Q: The target is a BolA family transcriptional regulator from Pseudomonadota.

Its sequence is: MTDLSLAQQMHQTLAQRLVPTSLEVLDESAAHAGHAGANGTGFGTHFRVRISSPLFTGKPRVAQHRLVYDSLQEFIDQGVHALAIEVL

The starting nanobody is: QVQLVESGGGLVQAGGSLRLSCAASGFIFSNNTMAWYRQAPGKQRELVAAIYSGDITPYADFVKGRFTISRGNAKNTVYLQMNSLSVEDTAVYYCATVNVNLGFKITYYWGQGTQVTVSS

The predicted pose of the binder on its target:
């Protein structure tokens, strides 16, 4: 059994792929209450990423957000569908 | 204790090549992102590239296809092949690793650096 929550797995993935200088992944699924969205794979559909990275230097906001989305593609494919990105 | 030891720097004429190596110990190499940074005199340290498991981050724009990062997991070593060097590549090159510790803190560990000097 893994000991990592989905937010923790996402944090690890972003840390590995984007070499961030700061990083926070928040599971906001409970804050979007009313989703009895236990589907057997876990509760976690709404996340916030706060991140700074040297890879963002000189890039427009859209390109910065694309790097984050691309890094998390496997999570999005598995059901994460509400991802808020705050570039710091 | 994490140790990163760079080697392979030196003096090279413009247009030449160097291969940098970074030997790593004190952590599980396959689970960590390895990176090369450089710092020229009077400039900020800047990312060249990073590698995790087989995935490479985009290279910095100044690389222009001339450098290749790679890793040898059996030797716990990350490499930077640098071709077509120019004087603007003169810098101290640092090996770094990014680790996610318990509590999910981003922690950087740095090598001592290896000097690369490109003469015209």
């Amino acid at each position: 059994m893994t000991d990592l929550s989905l937010a923790q797995q996402m944090h690890q993935t972003l840390a590995q792929r984007l070499v961030p200088t700061s990083l926070e992944v928040l599971d906001e699924s409970a804050a979007h209450a009313g989703h009895a969205g236990a589907n057997g794979t876990g509760f976690g559909t709404h996340f916030r990423v706060r991140i700074s990275s040297p890879l963002f230097t000189g890039k427009p906001r859209v390109a910065q957000h694309r790097l984050v989305y691309d890094s998390l593609q496997e999570f999005i494919d598995q059901g994460v569908h509400a991802l808020a990105i705050e570039v710091l | 204790q994490v140790q990163l030891v760079e080697s392979g720097g030196g003096l090279v004429q413009a247009g030449g090549s160097l291969r940098l190596s970074c030997a790593a110990s004190g952590f599980i190499f396959s689970n960590n992102t390895m990176a090369w940074y450089r710092q020229a005199p009077g400039k900020q340290r800047e990312l060249v590239a990073a590698i995790y498991s087989g995935d490479i981050t985009p290279y910095a724009d100044f690389v222009k296809g001339r450098f290749t990062i790679s890793r040898g997991n059996a030797k716990n070593t990350v490499y930077l092949q640098m071709n077509s060097l120019s004087v603007e590549d003169t810098a101290v090159y640092y090996c770094a690793t990014v680790n996610v510790n318990l509590g999910f803190k981003i922690t950087y560990y740095w090598g001592q650096g290896t000097q690369v000097t490109v003469s015209s």

A: All structures and binding changes here are computed predictions, not laboratory measurements.

Q: What does F104Q in the binder's CDR3 do?

A: Predicted binding is stronger. Phenylalanine only grazes target Q8 and H11, whereas glutamine rests against H11, forms a backbone hydrogen bond with it, and also bonds to the target's V25 backbone. These polar contacts probably anchor the loop better. This mutant becomes the baseline.

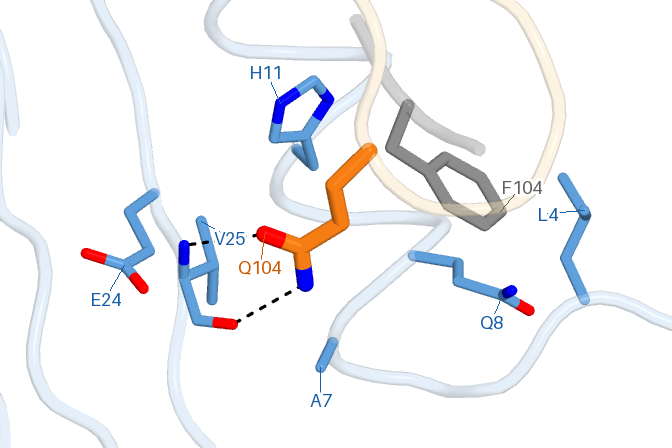
F104Q is shown with the old side chain gray, the new one orange, and target residues, including Q8, H11 and V25, blue. The close-ups each come from a single predicted structure, whose polar contacts are dashed; the text counts only contacts that most of the models share.

Q: How about Y52I in CDR2?

A: It is predicted to bind far worse. Tyrosine lies against target Q16 and hydrogen-bonds to it. With isoleucine, the binder has no reliable placement, so the cause is uncertain.

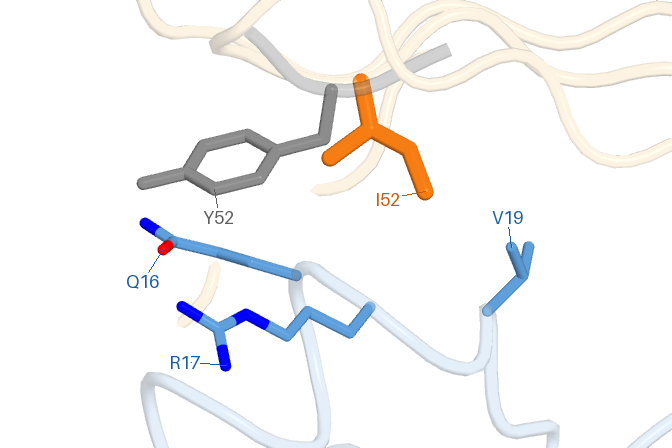
Y52I is shown with target Q16, R17 and V19.

Q: And P58G, in the same loop?

A: The modelled interaction gets much weaker. Proline only brushes target L55, yet the mutant cannot be positioned with confidence. Flexible glycine may loosen a backbone shape that proline holds.

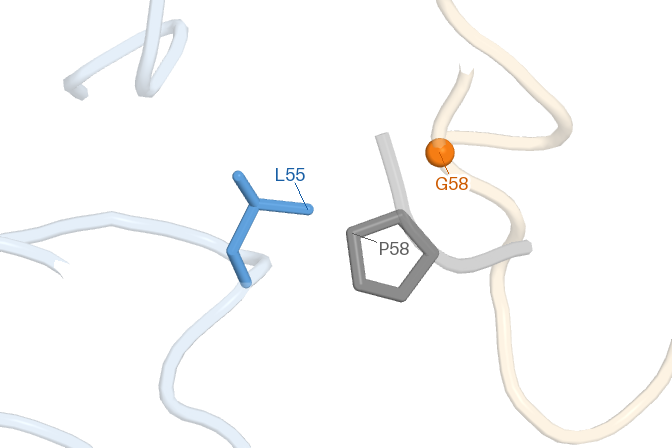
P58G is overlaid on the earlier pose beside target L55.

Q: What happens with Y52H?

A: This substitution is expected to reduce affinity. Histidine still touches target Q16 but loses the hydrogen bond, perhaps because its shorter ring places its polar atoms differently. A new contact between binder I56 and target R17 apparently does not compensate.

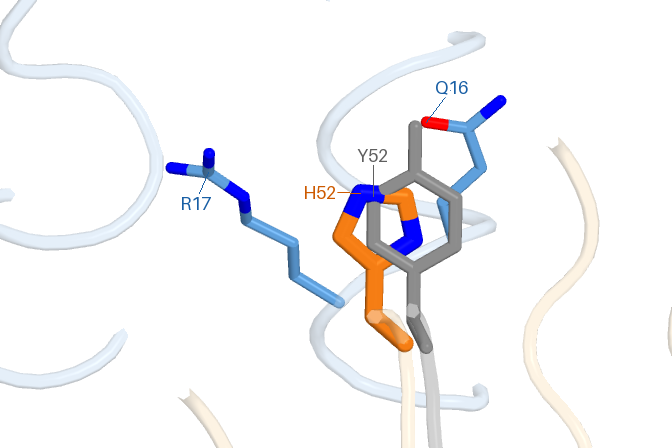
Y52H appears with target Q16 and R17.

Q: What about Y108V in CDR3?

A: Predicted binding is weaker. Tyrosine hydrogen-bonds to the target backbone at V19 and P20, while valine, short and nonpolar, makes no lasting contact. The binder also shifts, and its T33 loses a bond to the target's Q16 backbone.

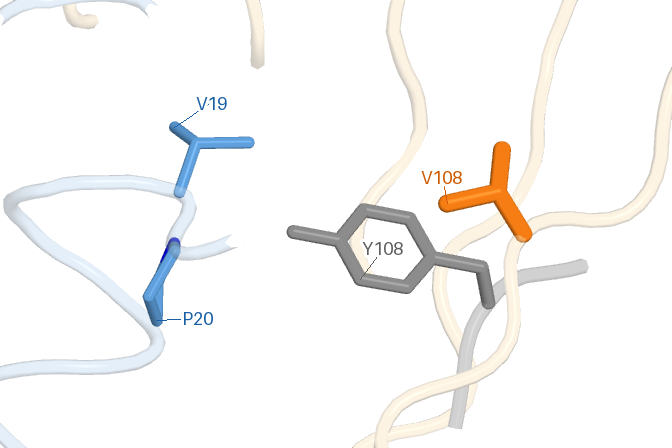
Y108V is drawn with target V19 and P20.

Q: How does Q104H fare?

A: It is predicted to impair binding. Glutamine's hydrogen bonds to target H11 and V25 give way to glancing contacts with H11 and L23. Like phenylalanine, histidine has a ring that seems to fit less well than a flexible amide, so the binder keeps Q104.

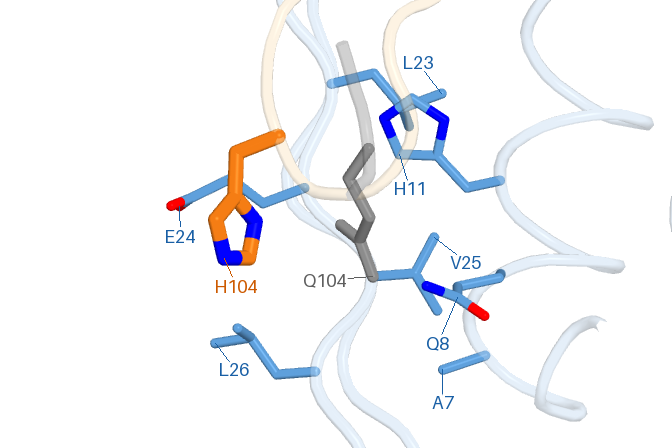
Q104H is shown near target H11, L23 and V25.

Q: And V100H, also in CDR3?

A: The mutant is predicted to bind worse. Valine skims target H11, Q12 and A15. Histidine presses against A15, but the binder moves, and its T33 and Y108 lose bonds to the target backbone at Q16 and P20. The added bulk may cause that displacement.

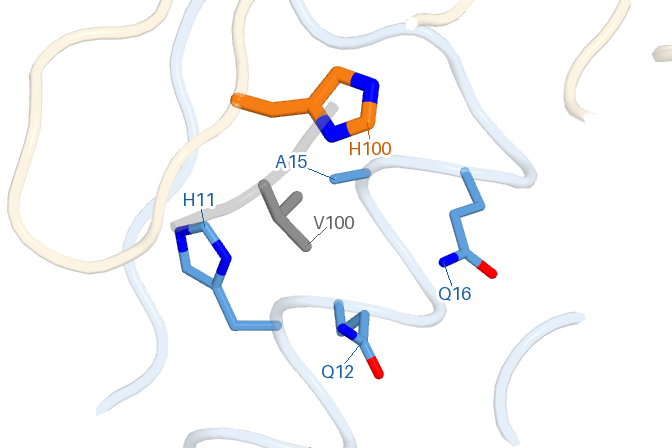
V100H appears with target H11, Q12, A15 and Q16.

Q: What does A50E in CDR2 do?

A: Predicted binding is far weaker. Alanine sits against target V19, and with glutamate no dependable complex emerges. A larger, charged group probably fits poorly beside that hydrophobic side chain.

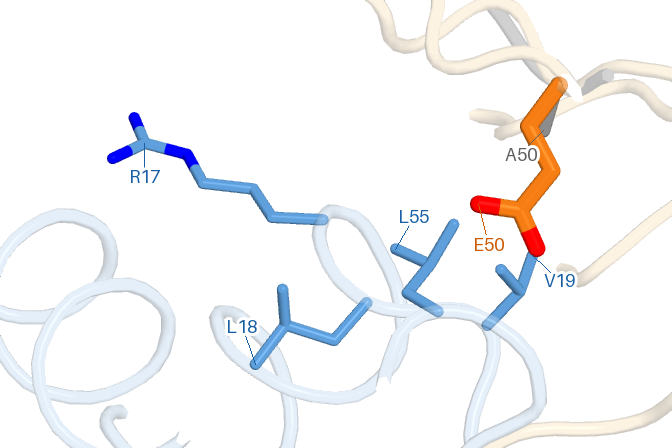
A50E is overlaid on the earlier pose near target R17, L18, V19 and L55.

Q: What about V100T?

A: Predicted binding is essentially unchanged. Threonine, similar in size to valine, replaces faint contacts with a hydrogen bond to target H11 and packing against Q12 and A15. The cost of taking its hydroxyl out of water may cancel the gain. The baseline keeps valine.

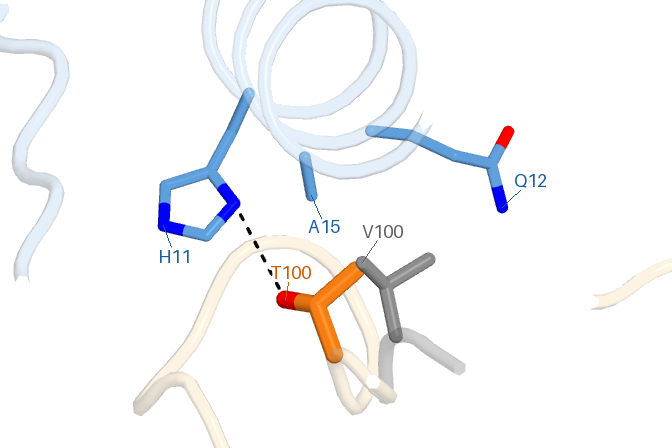
V100T is drawn with target H11, Q12 and A15.

Q: And Y52A?

A: The modelled interaction stays about as strong. Alanine touches target Q16 without tyrosine's hydrogen bond, but the binder shifts: its S53 bonds to Q16, and its D61 forms a salt bridge with target K59. A small residue may permit a compensating arrangement that isoleucine and histidine do not. Tyrosine stays in the baseline.

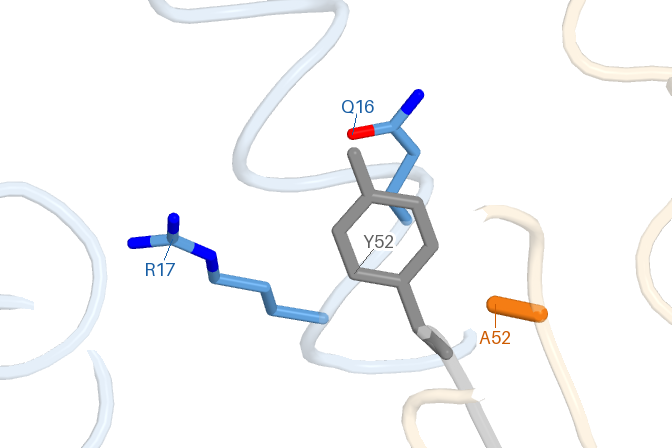
Y52A is shown with target Q16 and R17.

Q: How does Y108I compare with the baseline?

A: It is expected to reduce affinity. Isoleucine loses tyrosine's bonds to the target backbone at V19 and P20 and finds no stable contact. As with valine, an aliphatic side chain seems unable to replace the phenol.

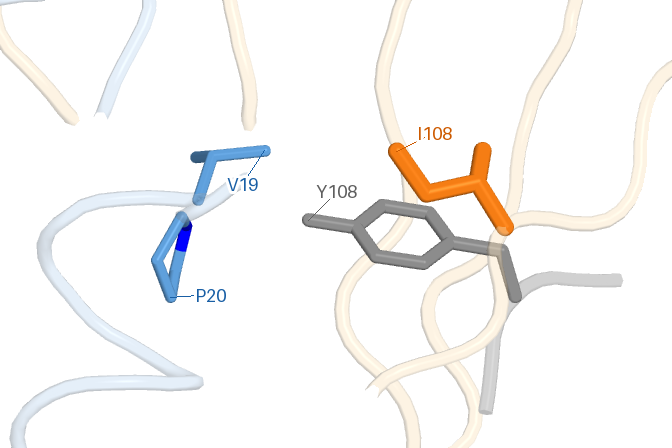
Y108I appears with target V19 and P20.

Q: What happens with I106K in CDR3?

A: It is predicted to impair binding severely. Isoleucine nestles among target H11, A15, P20 and L23, whereas the lysine mutant has no convincing placement. Burying a charge in this largely nonpolar patch is probably costly.

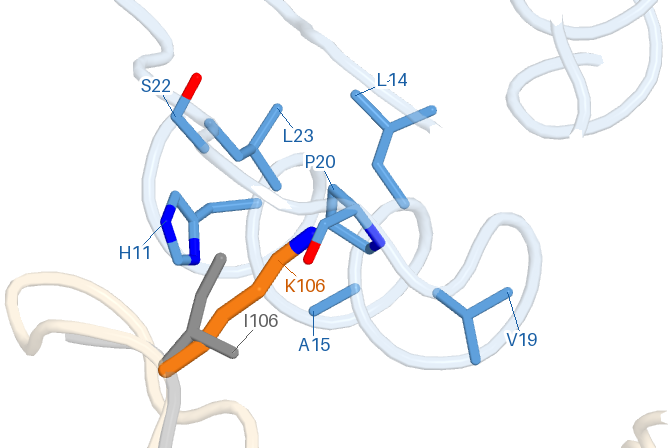
I106K is overlaid on the earlier pose near target H11, A15, P20 and L23.

Q: And G54D in CDR2?

A: This mutant is predicted to bind better. Glycine has no steady partner, while aspartate forms a salt bridge with the positively charged target R17, the likely source of the gain. Binder T33 also adds hydrogen bonds to target Q16 as binder Y52 lets go of it. G54D joins F104Q in the baseline.

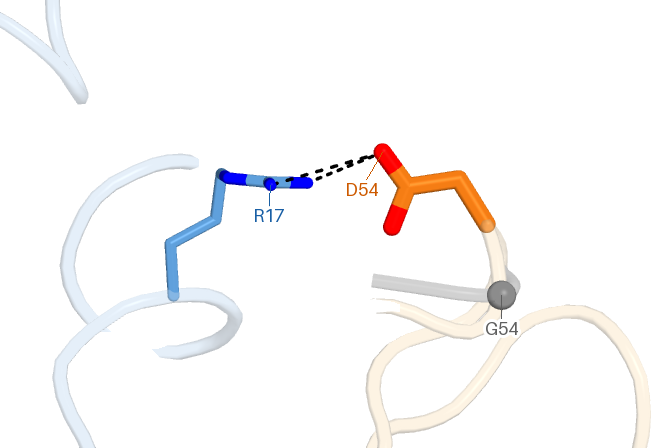
G54D is drawn with target R17.

Q: What does T33V in CDR1 do?

A: The modelled interaction gets far weaker. Threonine lies against target Q16 and makes several hydrogen bonds with it, while valine leaves the binder without a reliable pose. The two side chains are nearly the same shape, which points to the missing hydroxyl.

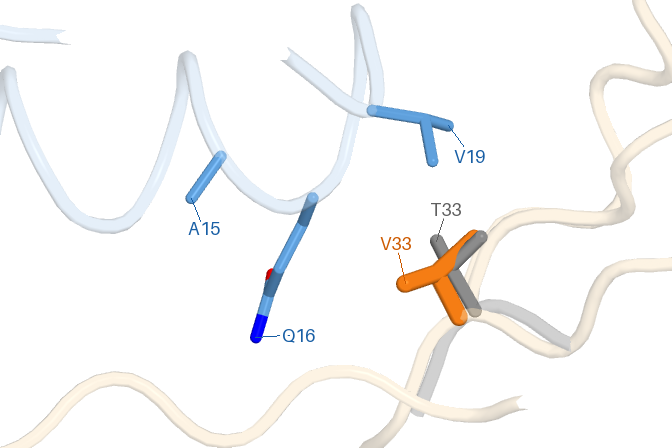
T33V is shown with target A15, Q16 and V19.

Q: How about I106L?

A: It is expected to enhance affinity. In this baseline, isoleucine contacts target P20 and L23, whereas leucine meets A15, P20 and S22. Binder N99 also gains hydrogen bonds to target Q12. Moving the branch point may let CDR3 settle better while keeping this position hydrophobic. The substitution enters the baseline.

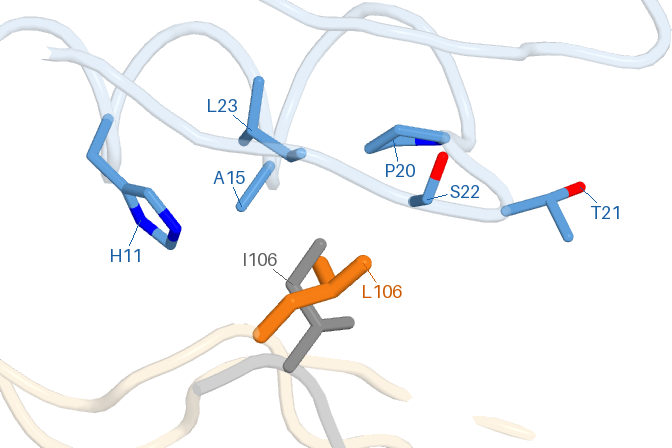
I106L appears near target A15, P20, S22 and L23.

Q: And K105I, next to it?

A: Predicted binding is weaker. Both side chains only graze target H11, so the local contacts do not explain it. Elsewhere, binder framework residue L47 loses contact with target V19, though new hydrogen bonds also appear.

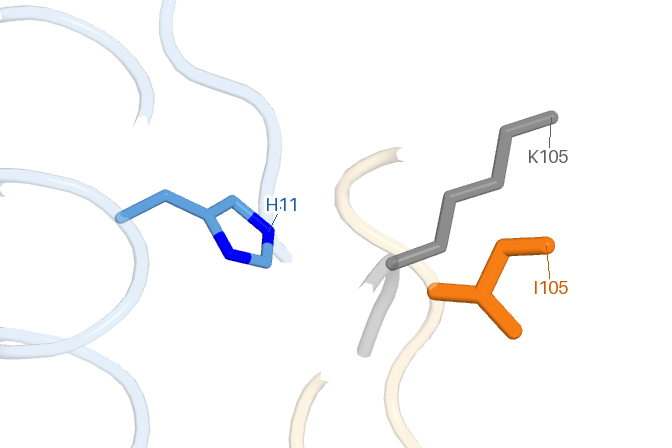
K105I is drawn with target H11.

Q: What about A50R?

A: The mutant is predicted to bind much worse. Alanine lightly touches target V19, and arginine yields no trustworthy complex. Since glutamate behaves alike, size or charge burial probably matters more than the sign of the charge.

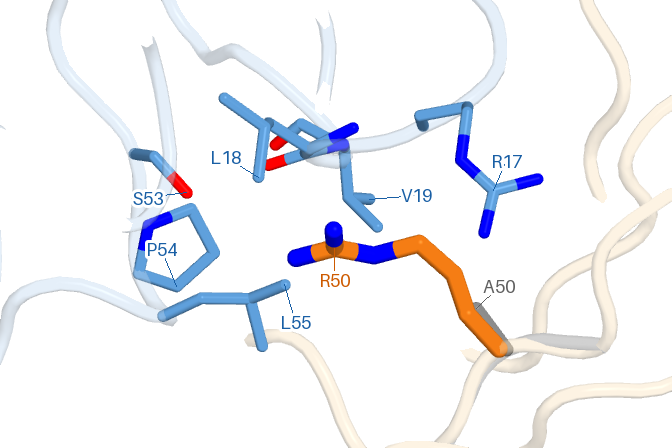
A50R is overlaid on the earlier pose near target R17, V19, P54 and L55.

Q: How does Y108L fare?

A: It is expected to reduce affinity sharply. Tyrosine now rests on target P20 and bonds to its backbone, while leucine holds no steady contact. Like valine and isoleucine, it lacks the reach and hydroxyl that this site appears to need.

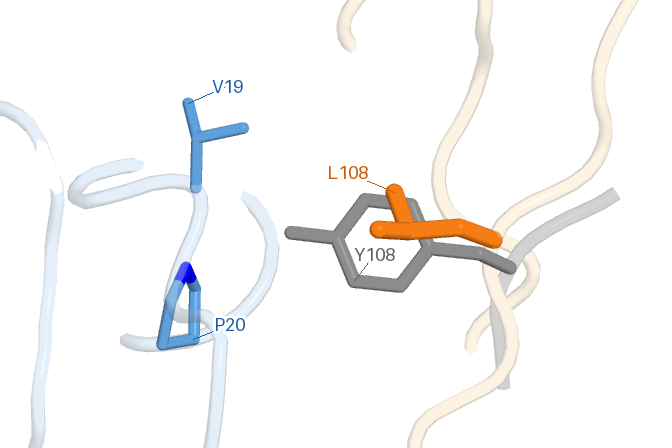
Y108L is shown with target V19 and P20.

Q: And N32H in CDR1?

A: The modelled interaction gets weaker. Either residue only brushes target Q16, but binder N99 loses its hydrogen bonds to target Q12 and its contact with A15. The effect may therefore be indirect, through CDR3. The baseline keeps asparagine.

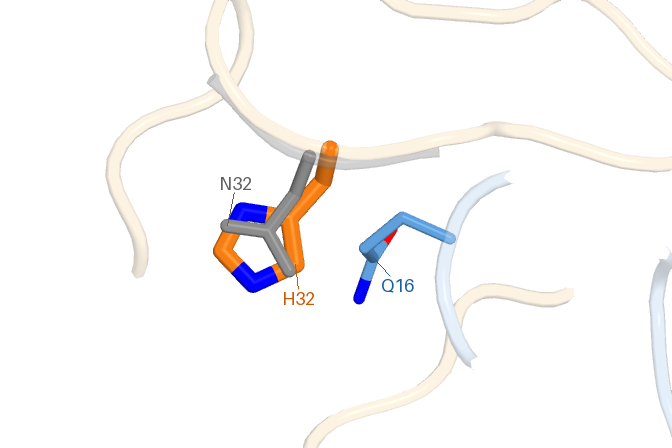
N32H appears with target Q16.

Q: Which design comes out best overall?

A: The one carrying G54D, F104Q and I106L, which is predicted to bind far better than the starting nanobody and has a confidently modelled interface.

Its sequence is: QVQLVESGGGLVQAGGSLRLSCAASGFIFSNNTMAWYRQAPGKQRELVAAIYSDDITPYADFVKGRFTISRGNAKNTVYLQMNSLSVEDTAVYYCATVNVNLGQKLTYYWGQGTQVTVSS

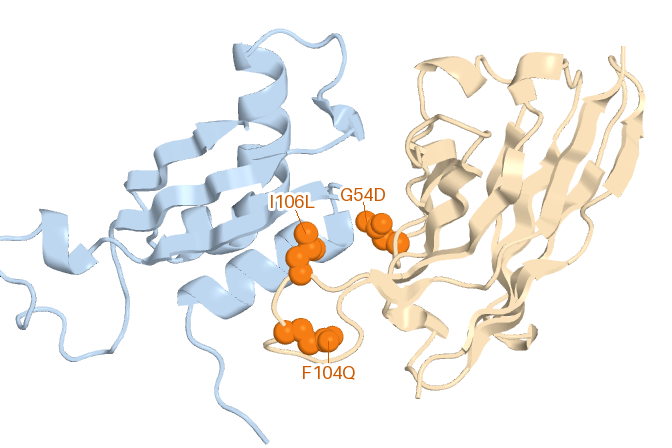
The final complex shows the target in pale blue and the binder in pale orange, with the G54D, F104Q and I106L side chains as orange spheres.

Q: What does this target want from a binder?

A: The predictions favor polar partners along the target helix bearing Q12, Q16 and R17. Binder T33 hydrogen-bonds to Q16, binder N99 bonds to Q12, and binder D54 offers R17 a negative charge. Around target A15 and P20, they favor a hydrophobic residue at binder position 106, preferably leucine, and tyrosine at 108 to reach the target backbone. Glutamine is preferred over either ring tried at 104, although its early contacts are not among the main ones in the final model.

Near target V19, P54 and L55, the binder presents nonpolar L47, small A50 and rigid P58. Binder position 52 is less straightforward: tyrosine ends up against target R17, and alanine does about as well in an earlier baseline, but isoleucine and histidine do not.

The predictions argue against large charged residues at binder position 50, lysine at 106, glycine at 58, aliphatic residues at 108 and loss of the hydroxyl at 33. They also disfavor histidine at 32 or 100 and isoleucine at 105, so even positions that hardly touch the target need care.